# Nanobody mutations against a putative DNA binding protein

Target, a putative DNA binding protein: MKYSRQEVARRIREARIARRMSQKALGDLVDMNSTAICRTETGQRTVTLEQAAAIAEVLGIDFGQLLGHSTDEILTPAGELRIMADRLLVIADVLDAATRTDTEESQP

Starting nanobody, numbered sequentially along the chain: QVQLVESGGGLVRTGGSLRLSCAASGSISKINMVKWYRQAPGLQREWIATILSNGKTGYASSVEGRFTGSRENEETVYLYLNNLEPEDTAVYYCEVSLGGFKNRYWGQGTQVTVSS

Co-folded model of the target and the binder:
Amino acid sequence: MKYSRQEVARRIREARIARRMSQKALGDLVDMNSTAICRTETGQRTVTLEQAAAIAEVLGIDFGQLLGHSTDEILTPAGELRIMADRLLVIADVLDAATRTDTEESQP
Amino acid sequence: QVQLVESGGGLVRTGGSLRLSCAASGSISKINMVKWYRQAPGLQREWIATILSNGKTGYASSVEGRFTGSRENEETVYLYLNNLEPEDTAVYYCEVSLGGFKNRYWGQGTQVTVSS
């Protein structure tokens, strides 16, 4: 299973809704404002590994499962390596977002 | 074996206050997270509050400003219910996480009844 920001965003939103927790309440618990939670849940904002772990803990979902790994996969050496690889992809996604500019450069 | 007991419910008039407690007994472990829920007759269970070991709290909008969670010690968490209204009538439950991968426990609930 490969890391996907959009799939993580979907899993967070679904888990929060299943628990009937508002975006504000989740944000208060993980030190993110409700706008940041909203953008996280639509895939418009990256999350750090620390943020993702805190969200998983509050929502009561396994961190590996949040990243898209099955229970059986998590318990194998190869699965552990795939989870580590996905952690690196989360970090890369954050770094790419940090260097991205929203400057308009299009020309007719 | 961990036993979880909610207590502090009762009958109170509108505008009154109660203090609910959620206490773990048995093998000693640090409470990592407490989640409070309530269930009124005929309705689904509703999340109302979360208290983390670091002191952070989160509340449902229906109770924000009126309910306050606090940690008494490593084994006990309180939920203060203030300015109670009849719609707060429900059985209140706590779910505790003791840390680790999946150490979660539920109690049997404590009845809160708010009269007009």

All structures and changes in binding described here are computed predictions, not laboratory measurements.

## CDR1 and CDR2 opposite target E57, V58 and L29

Step 1 is M33W in the nanobody's CDR1, where methionine lies against target E57 and V58. The variant comes out behind in the prediction. It has no reliable placement on the target, perhaps because a rigid indole cannot follow the surface as a flexible methionine can.

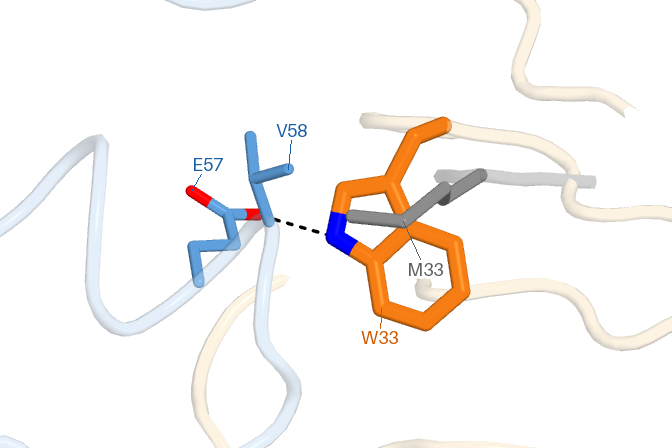
M33W beside target E57 and V58, with the old side chain in gray, the new one in orange and target residues in blue. Dashes in these pictures mark polar contacts in a single prediction; the text counts only contacts that most of the models share.

Step 2 makes L52I in CDR2, at a leucine resting on target L29. The prediction puts it ahead, and I52 enters the parent sequence, the best design so far and the basis for further mutations. Isoleucine keeps the L29 contact, and nanobody K56 now reaches L29 too. Branching closer to the backbone may let these side chains gather more snugly around the target leucine.

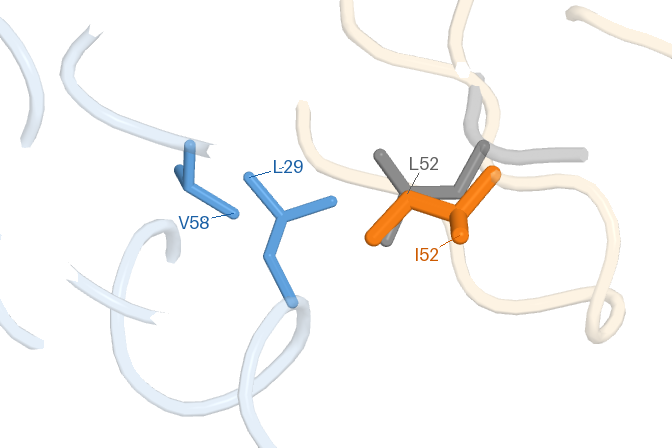
L52I with target L29 and V58.

In step 3, T57Y replaces a CDR2 threonine that only grazes target D28 and L29. This variant falls behind the parent sequence. Tyrosine touches the same residues just as lightly, so the contacts do not explain the loss.

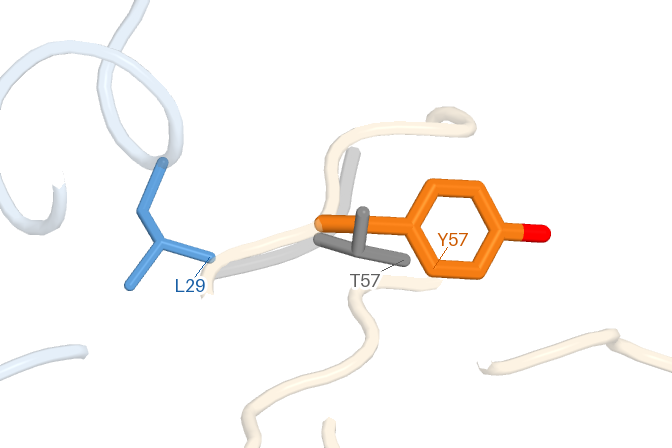
T57Y near target L29.

Step 4 tries M33H at the methionine lying on target E57 and V58. It comes out far behind, with no dependable binding pose. Histidine and tryptophan both substitute a flat ring for a pliable nonpolar chain, which suggests that this site suits methionine's shape.

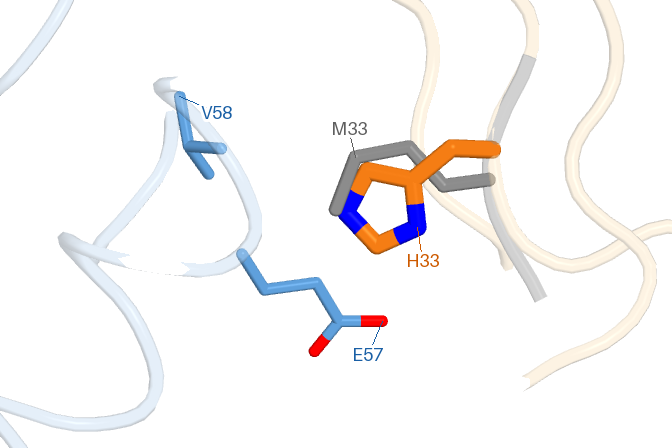
M33H with target E57 and V58.

## CDR3 and the CDR2 face at target A25 and L29

Step 5, K102F, changes a CDR3 lysine that has no consistent contact with the target. The prediction is about level, and the parent sequence keeps K102. Phenylalanine does reach target L75, but this added hydrophobic contact brings no clear benefit.

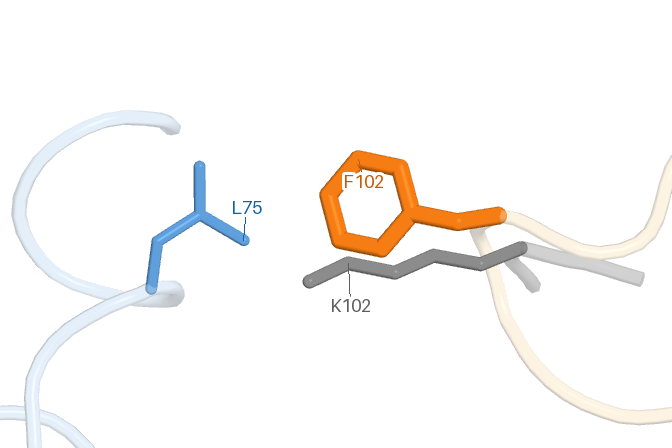
K102F with target L75.

Step 6 is T50S, at a CDR2 threonine that sits against target L29. The mutation leaves the design behind its parent. Serine still meets L29, but nanobody K56 loses its contact with that leucine. Threonine's methyl group probably helps hold the cluster together.

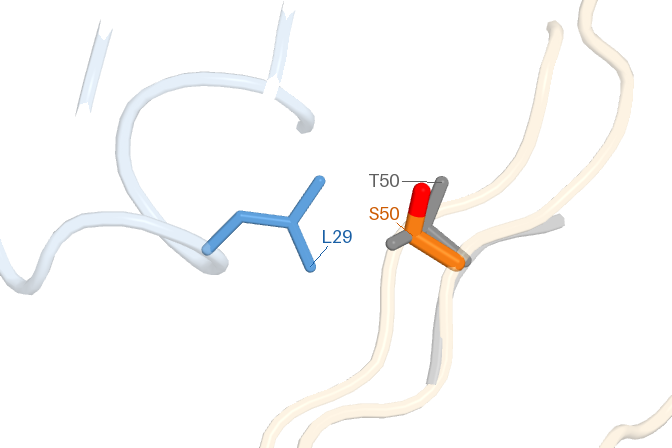
T50S beside target L29.

Step 7 changes the same L29-facing threonine with T50M. The prediction places it far behind and cannot settle on how it binds. With both a smaller and a longer side chain losing ground, the space here appears closely matched to threonine.

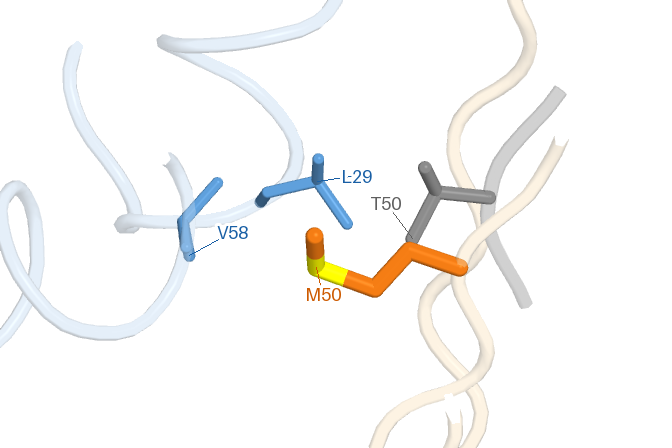
T50M with target L29 and V58.

In step 8, G58A adds a methyl group to a CDR2 glycine that just brushes target A25 and L29. Variant and parent come out roughly even, and glycine stays. Alanine sits more fully against both residues, while framework E64 of the nanobody loses its salt bridge to target K24. The gain and the loss may cancel.

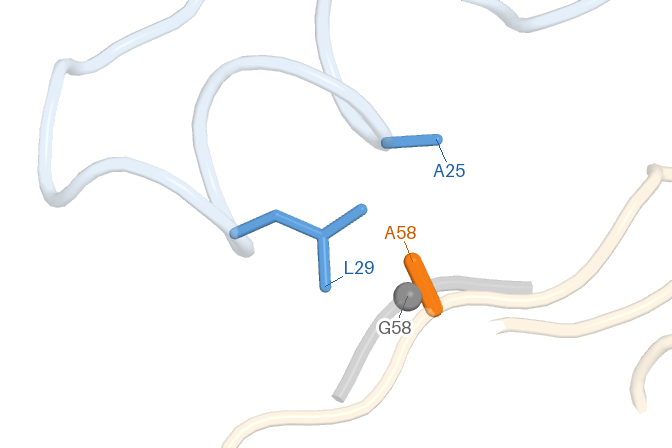
G58A with target A25 and L29.

Step 9 combines G58I, at that glycine near target A25 and L29, with F101L, at a CDR3 phenylalanine lying on target I61 and D62. The pair comes out far behind, and its pose is uncertain. Isoleucine could crowd the CDR2 face, or leucine could lack the broad surface of the ring; the two effects cannot be separated here.

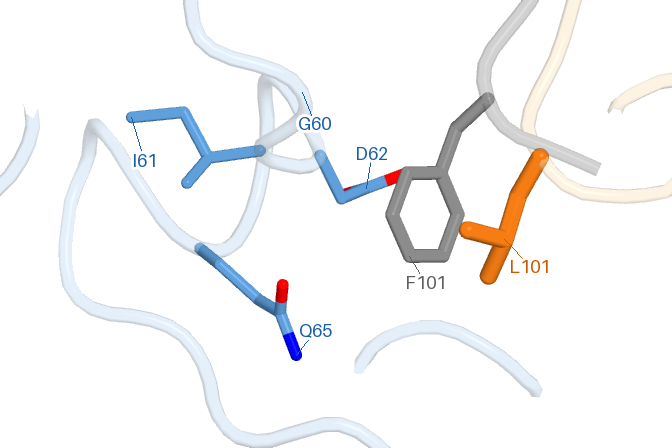
F101L with target G60, I61, D62 and Q65, the variant laid onto the parent's pose.

Step 10 tests I52F at the CDR2 isoleucine in contact with target L29. This one trails the parent sequence by a wide margin, and no convincing complex forms. Leucine and isoleucine are both accommodated, so the likely problem is the size and flatness of the ring.

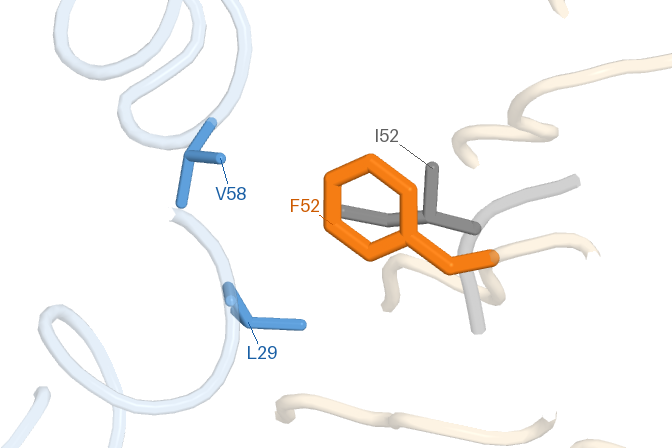
I52F with target L29 and V58.

## Around target D28, D31 and E57

Step 11 pairs K56R with G100V. In CDR2, K56 lies against target L29 and D31 and forms a salt bridge with D31; in CDR3, G100 only skims target E57. Together they come out ahead, and both join the parent sequence. Arginine keeps the lysine's contacts and adds a hydrogen bond to the backbone of target D28, while valine settles against target A53 and E57. A guanidinium group can serve several acceptors at once, and valine adds nonpolar surface. Either could account for the gain, and neither is tested alone.

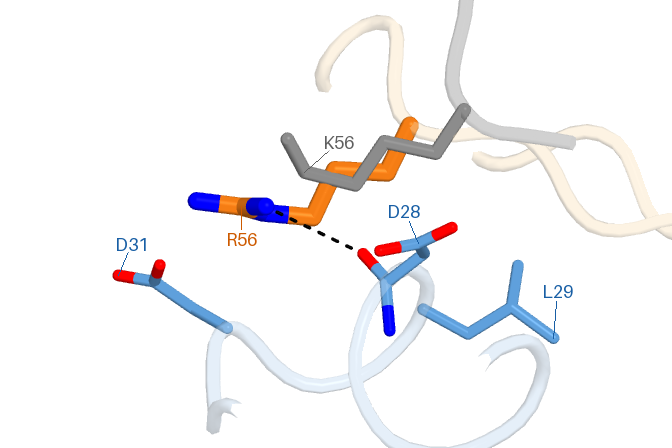
K56R with target D28, L29 and D31.

Step 12 is G58D, at the CDR2 glycine whose only contact is now a light one with target L29. The variant drops far behind and has no reliable pose. A carboxylate is probably costly to bury against leucine, and nearby target D28 may repel it.

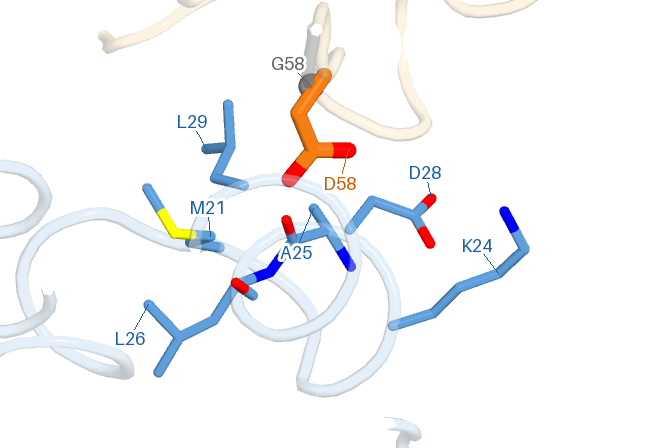
G58D laid onto the parent's pose, with target M21, K24, A25, L26, D28 and L29.

Step 13, N32P, replaces a CDR1 asparagine that hydrogen bonds to target E57. The prediction favors the parent sequence. Proline makes no lasting target contact, and nanobody F101 loses the contact it has by now with target F63. The mutation seems to give up an interaction with E57 without supplying another, and its constrained backbone may also shift the loops.

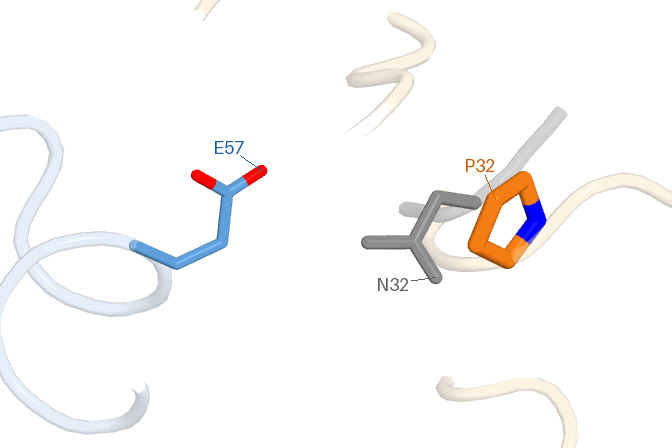
N32P near target E57.

Step 14 introduces G58P at the nanobody glycine grazing target L29. It comes out far behind, with no settled position on the target. Proline removes a backbone NH and restricts the chain, which could distort the strand running out of CDR2.

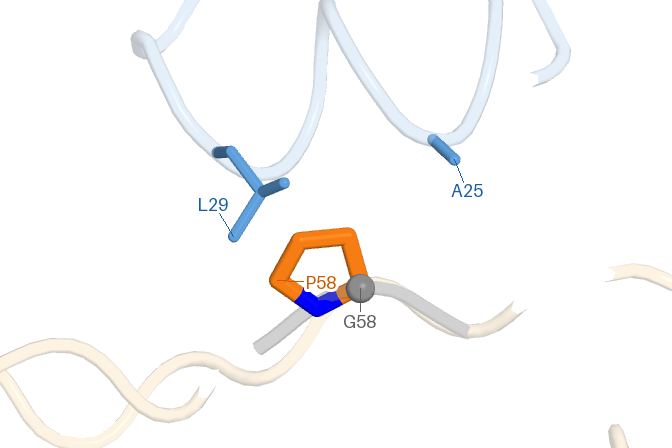
G58P laid onto the parent's pose, with target A25 and L29.

In step 15, the same glycine at the edge of target L29 is changed by G58S. The result is behind the parent in the prediction. Yet serine lies against target A25 and L29 and hydrogen bonds to the A25 backbone, so the contacts alone do not account for the loss. Since alanine is roughly neutral here, one possibility is that the gap has little tolerance for anything larger or more polar.

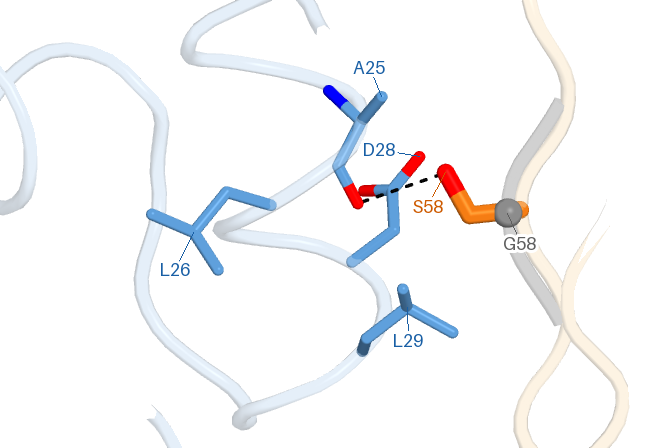
G58S with target A25, L26, D28 and L29, the old binder laid onto the new pose.

Step 16 makes R56D. This CDR2 arginine rests on target L29 and D31, forms a salt bridge with D31 and hydrogen bonds to the D28 backbone. The variant lands far behind, without a dependable pose. Aspartate is short, cannot donate the hydrogen bond and brings a negative charge toward two acidic residues, all likely costs.

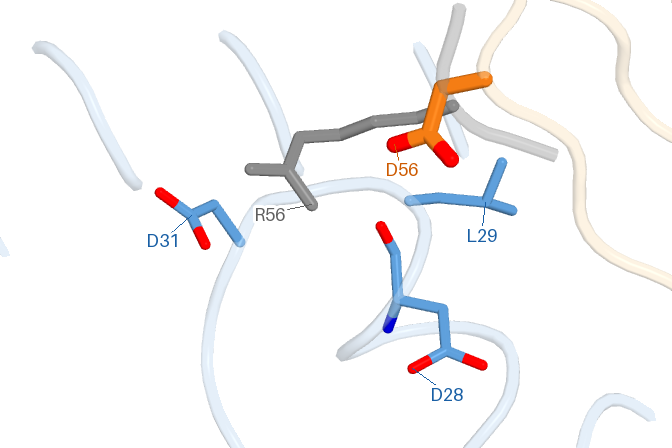
R56D laid onto the parent's pose, with target D28, L29 and D31.

Step 17 combines G58D, at the glycine lightly touching target L29, with G99R, at a CDR3 glycine whose backbone hydrogen bonds to target E57. The parent sequence stays far ahead, and the variant's placement is unresolved. G58D alone already causes a large loss, so this step shows only that arginine at nanobody position 99 does not rescue it.

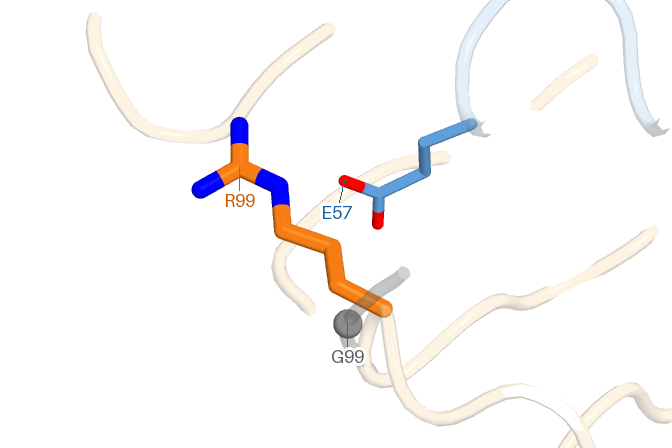
G99R near target E57, the variant laid onto the parent's pose.

Step 18 is N32Y, at the CDR1 asparagine hydrogen bonded to target E57. The variant comes out ahead and becomes the parent sequence. Tyrosine lies against E57 in place of the hydrogen bond. Elsewhere in the nanobody, S97 loses its hydrogen bond to E57 and the F101 backbone gains one. The asparagine's bond therefore appears replaceable if the new side chain still engages E57, as tyrosine does and proline does not.

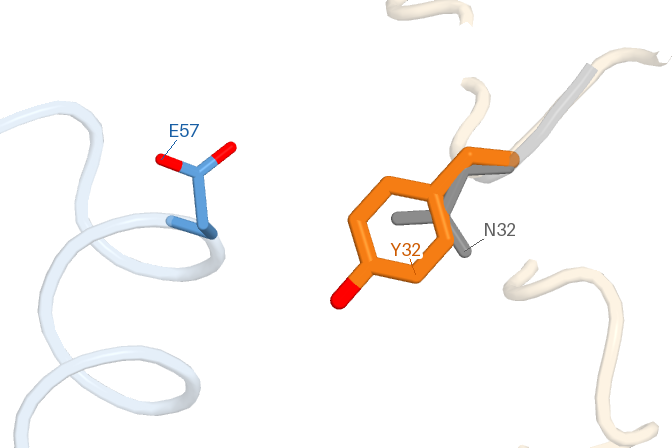
N32Y with target E57, the old binder laid onto the new pose.

Step 19 tries R56I at the CDR2 arginine spanning target L29, D31 and the D28 backbone. The prediction puts it far behind and yields no trustworthy pose. Isoleucine carries no negative charge, so repulsion cannot be the whole explanation for the losses at this position. The site probably needs the reach and positive charge that lysine and arginine share.

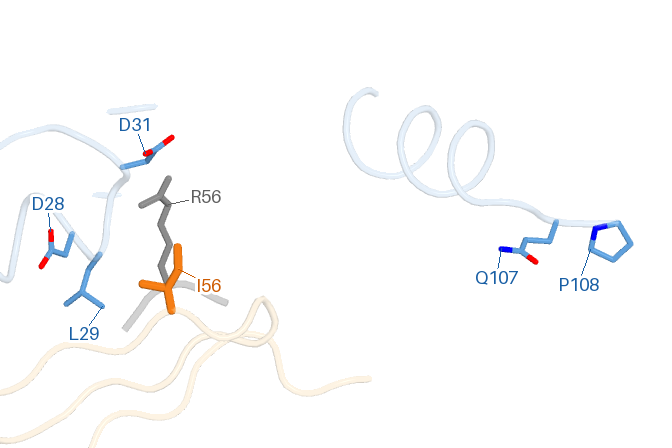
R56I with target D28, L29, D31, Q107 and P108.

## The resulting interface

The best design overall is the one from step 18, carrying N32Y, L52I, K56R and G100V. It comes out far ahead of the starting nanobody in the prediction, and its interface is modelled with confidence.

Final sequence: QVQLVESGGGLVRTGGSLRLSCAASGSISKIYMVKWYRQAPGLQREWIATIISNGRTGYASSVEGRFTGSRENEETVYLYLNNLEPEDTAVYYCEVSLGVFKNRYWGQGTQVTVSS

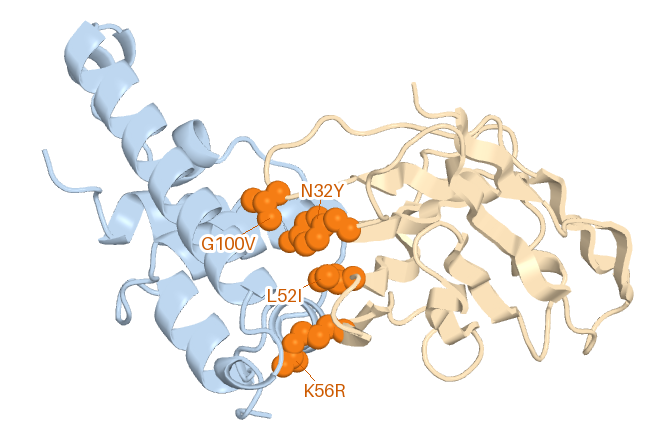
The whole final complex, with the target in pale blue, the nanobody in pale orange and side chains that differ from the start as orange spheres.

The predictions favor a close, compact fit around target L29, with threonine at nanobody position 50 and isoleucine at 52. Beside them, position 56 calls for a long, positively charged side chain that can cross L29 and pair with target D31. Arginine also reaches the target's D28 backbone, though its advantage over lysine is seen only together with G100V. Nanobody position 58 does best as glycine or alanine, and framework W47 rests on target M21.

At target E57 and V58, the predictions favor tyrosine at nanobody position 32 and a flexible methionine at 33, with nanobody K35 hydrogen bonding to the backbone of both target residues. In CDR3, F101 hydrogen bonds to E57 through its backbone and sits among target A53, F63, R87, V90 and I91. That largely nonpolar setting should suit an aromatic ring, although no mutation tests this position alone.

The changes to avoid, according to the predictions, are aromatic rings at nanobody positions 33, 52 and 57, serine or methionine at 50, loss of the positive charge at 56, proline at 32, and serine, aspartate or proline at 58. Extra contacts alone, as with K102F and G58S, do not ensure better predicted binding.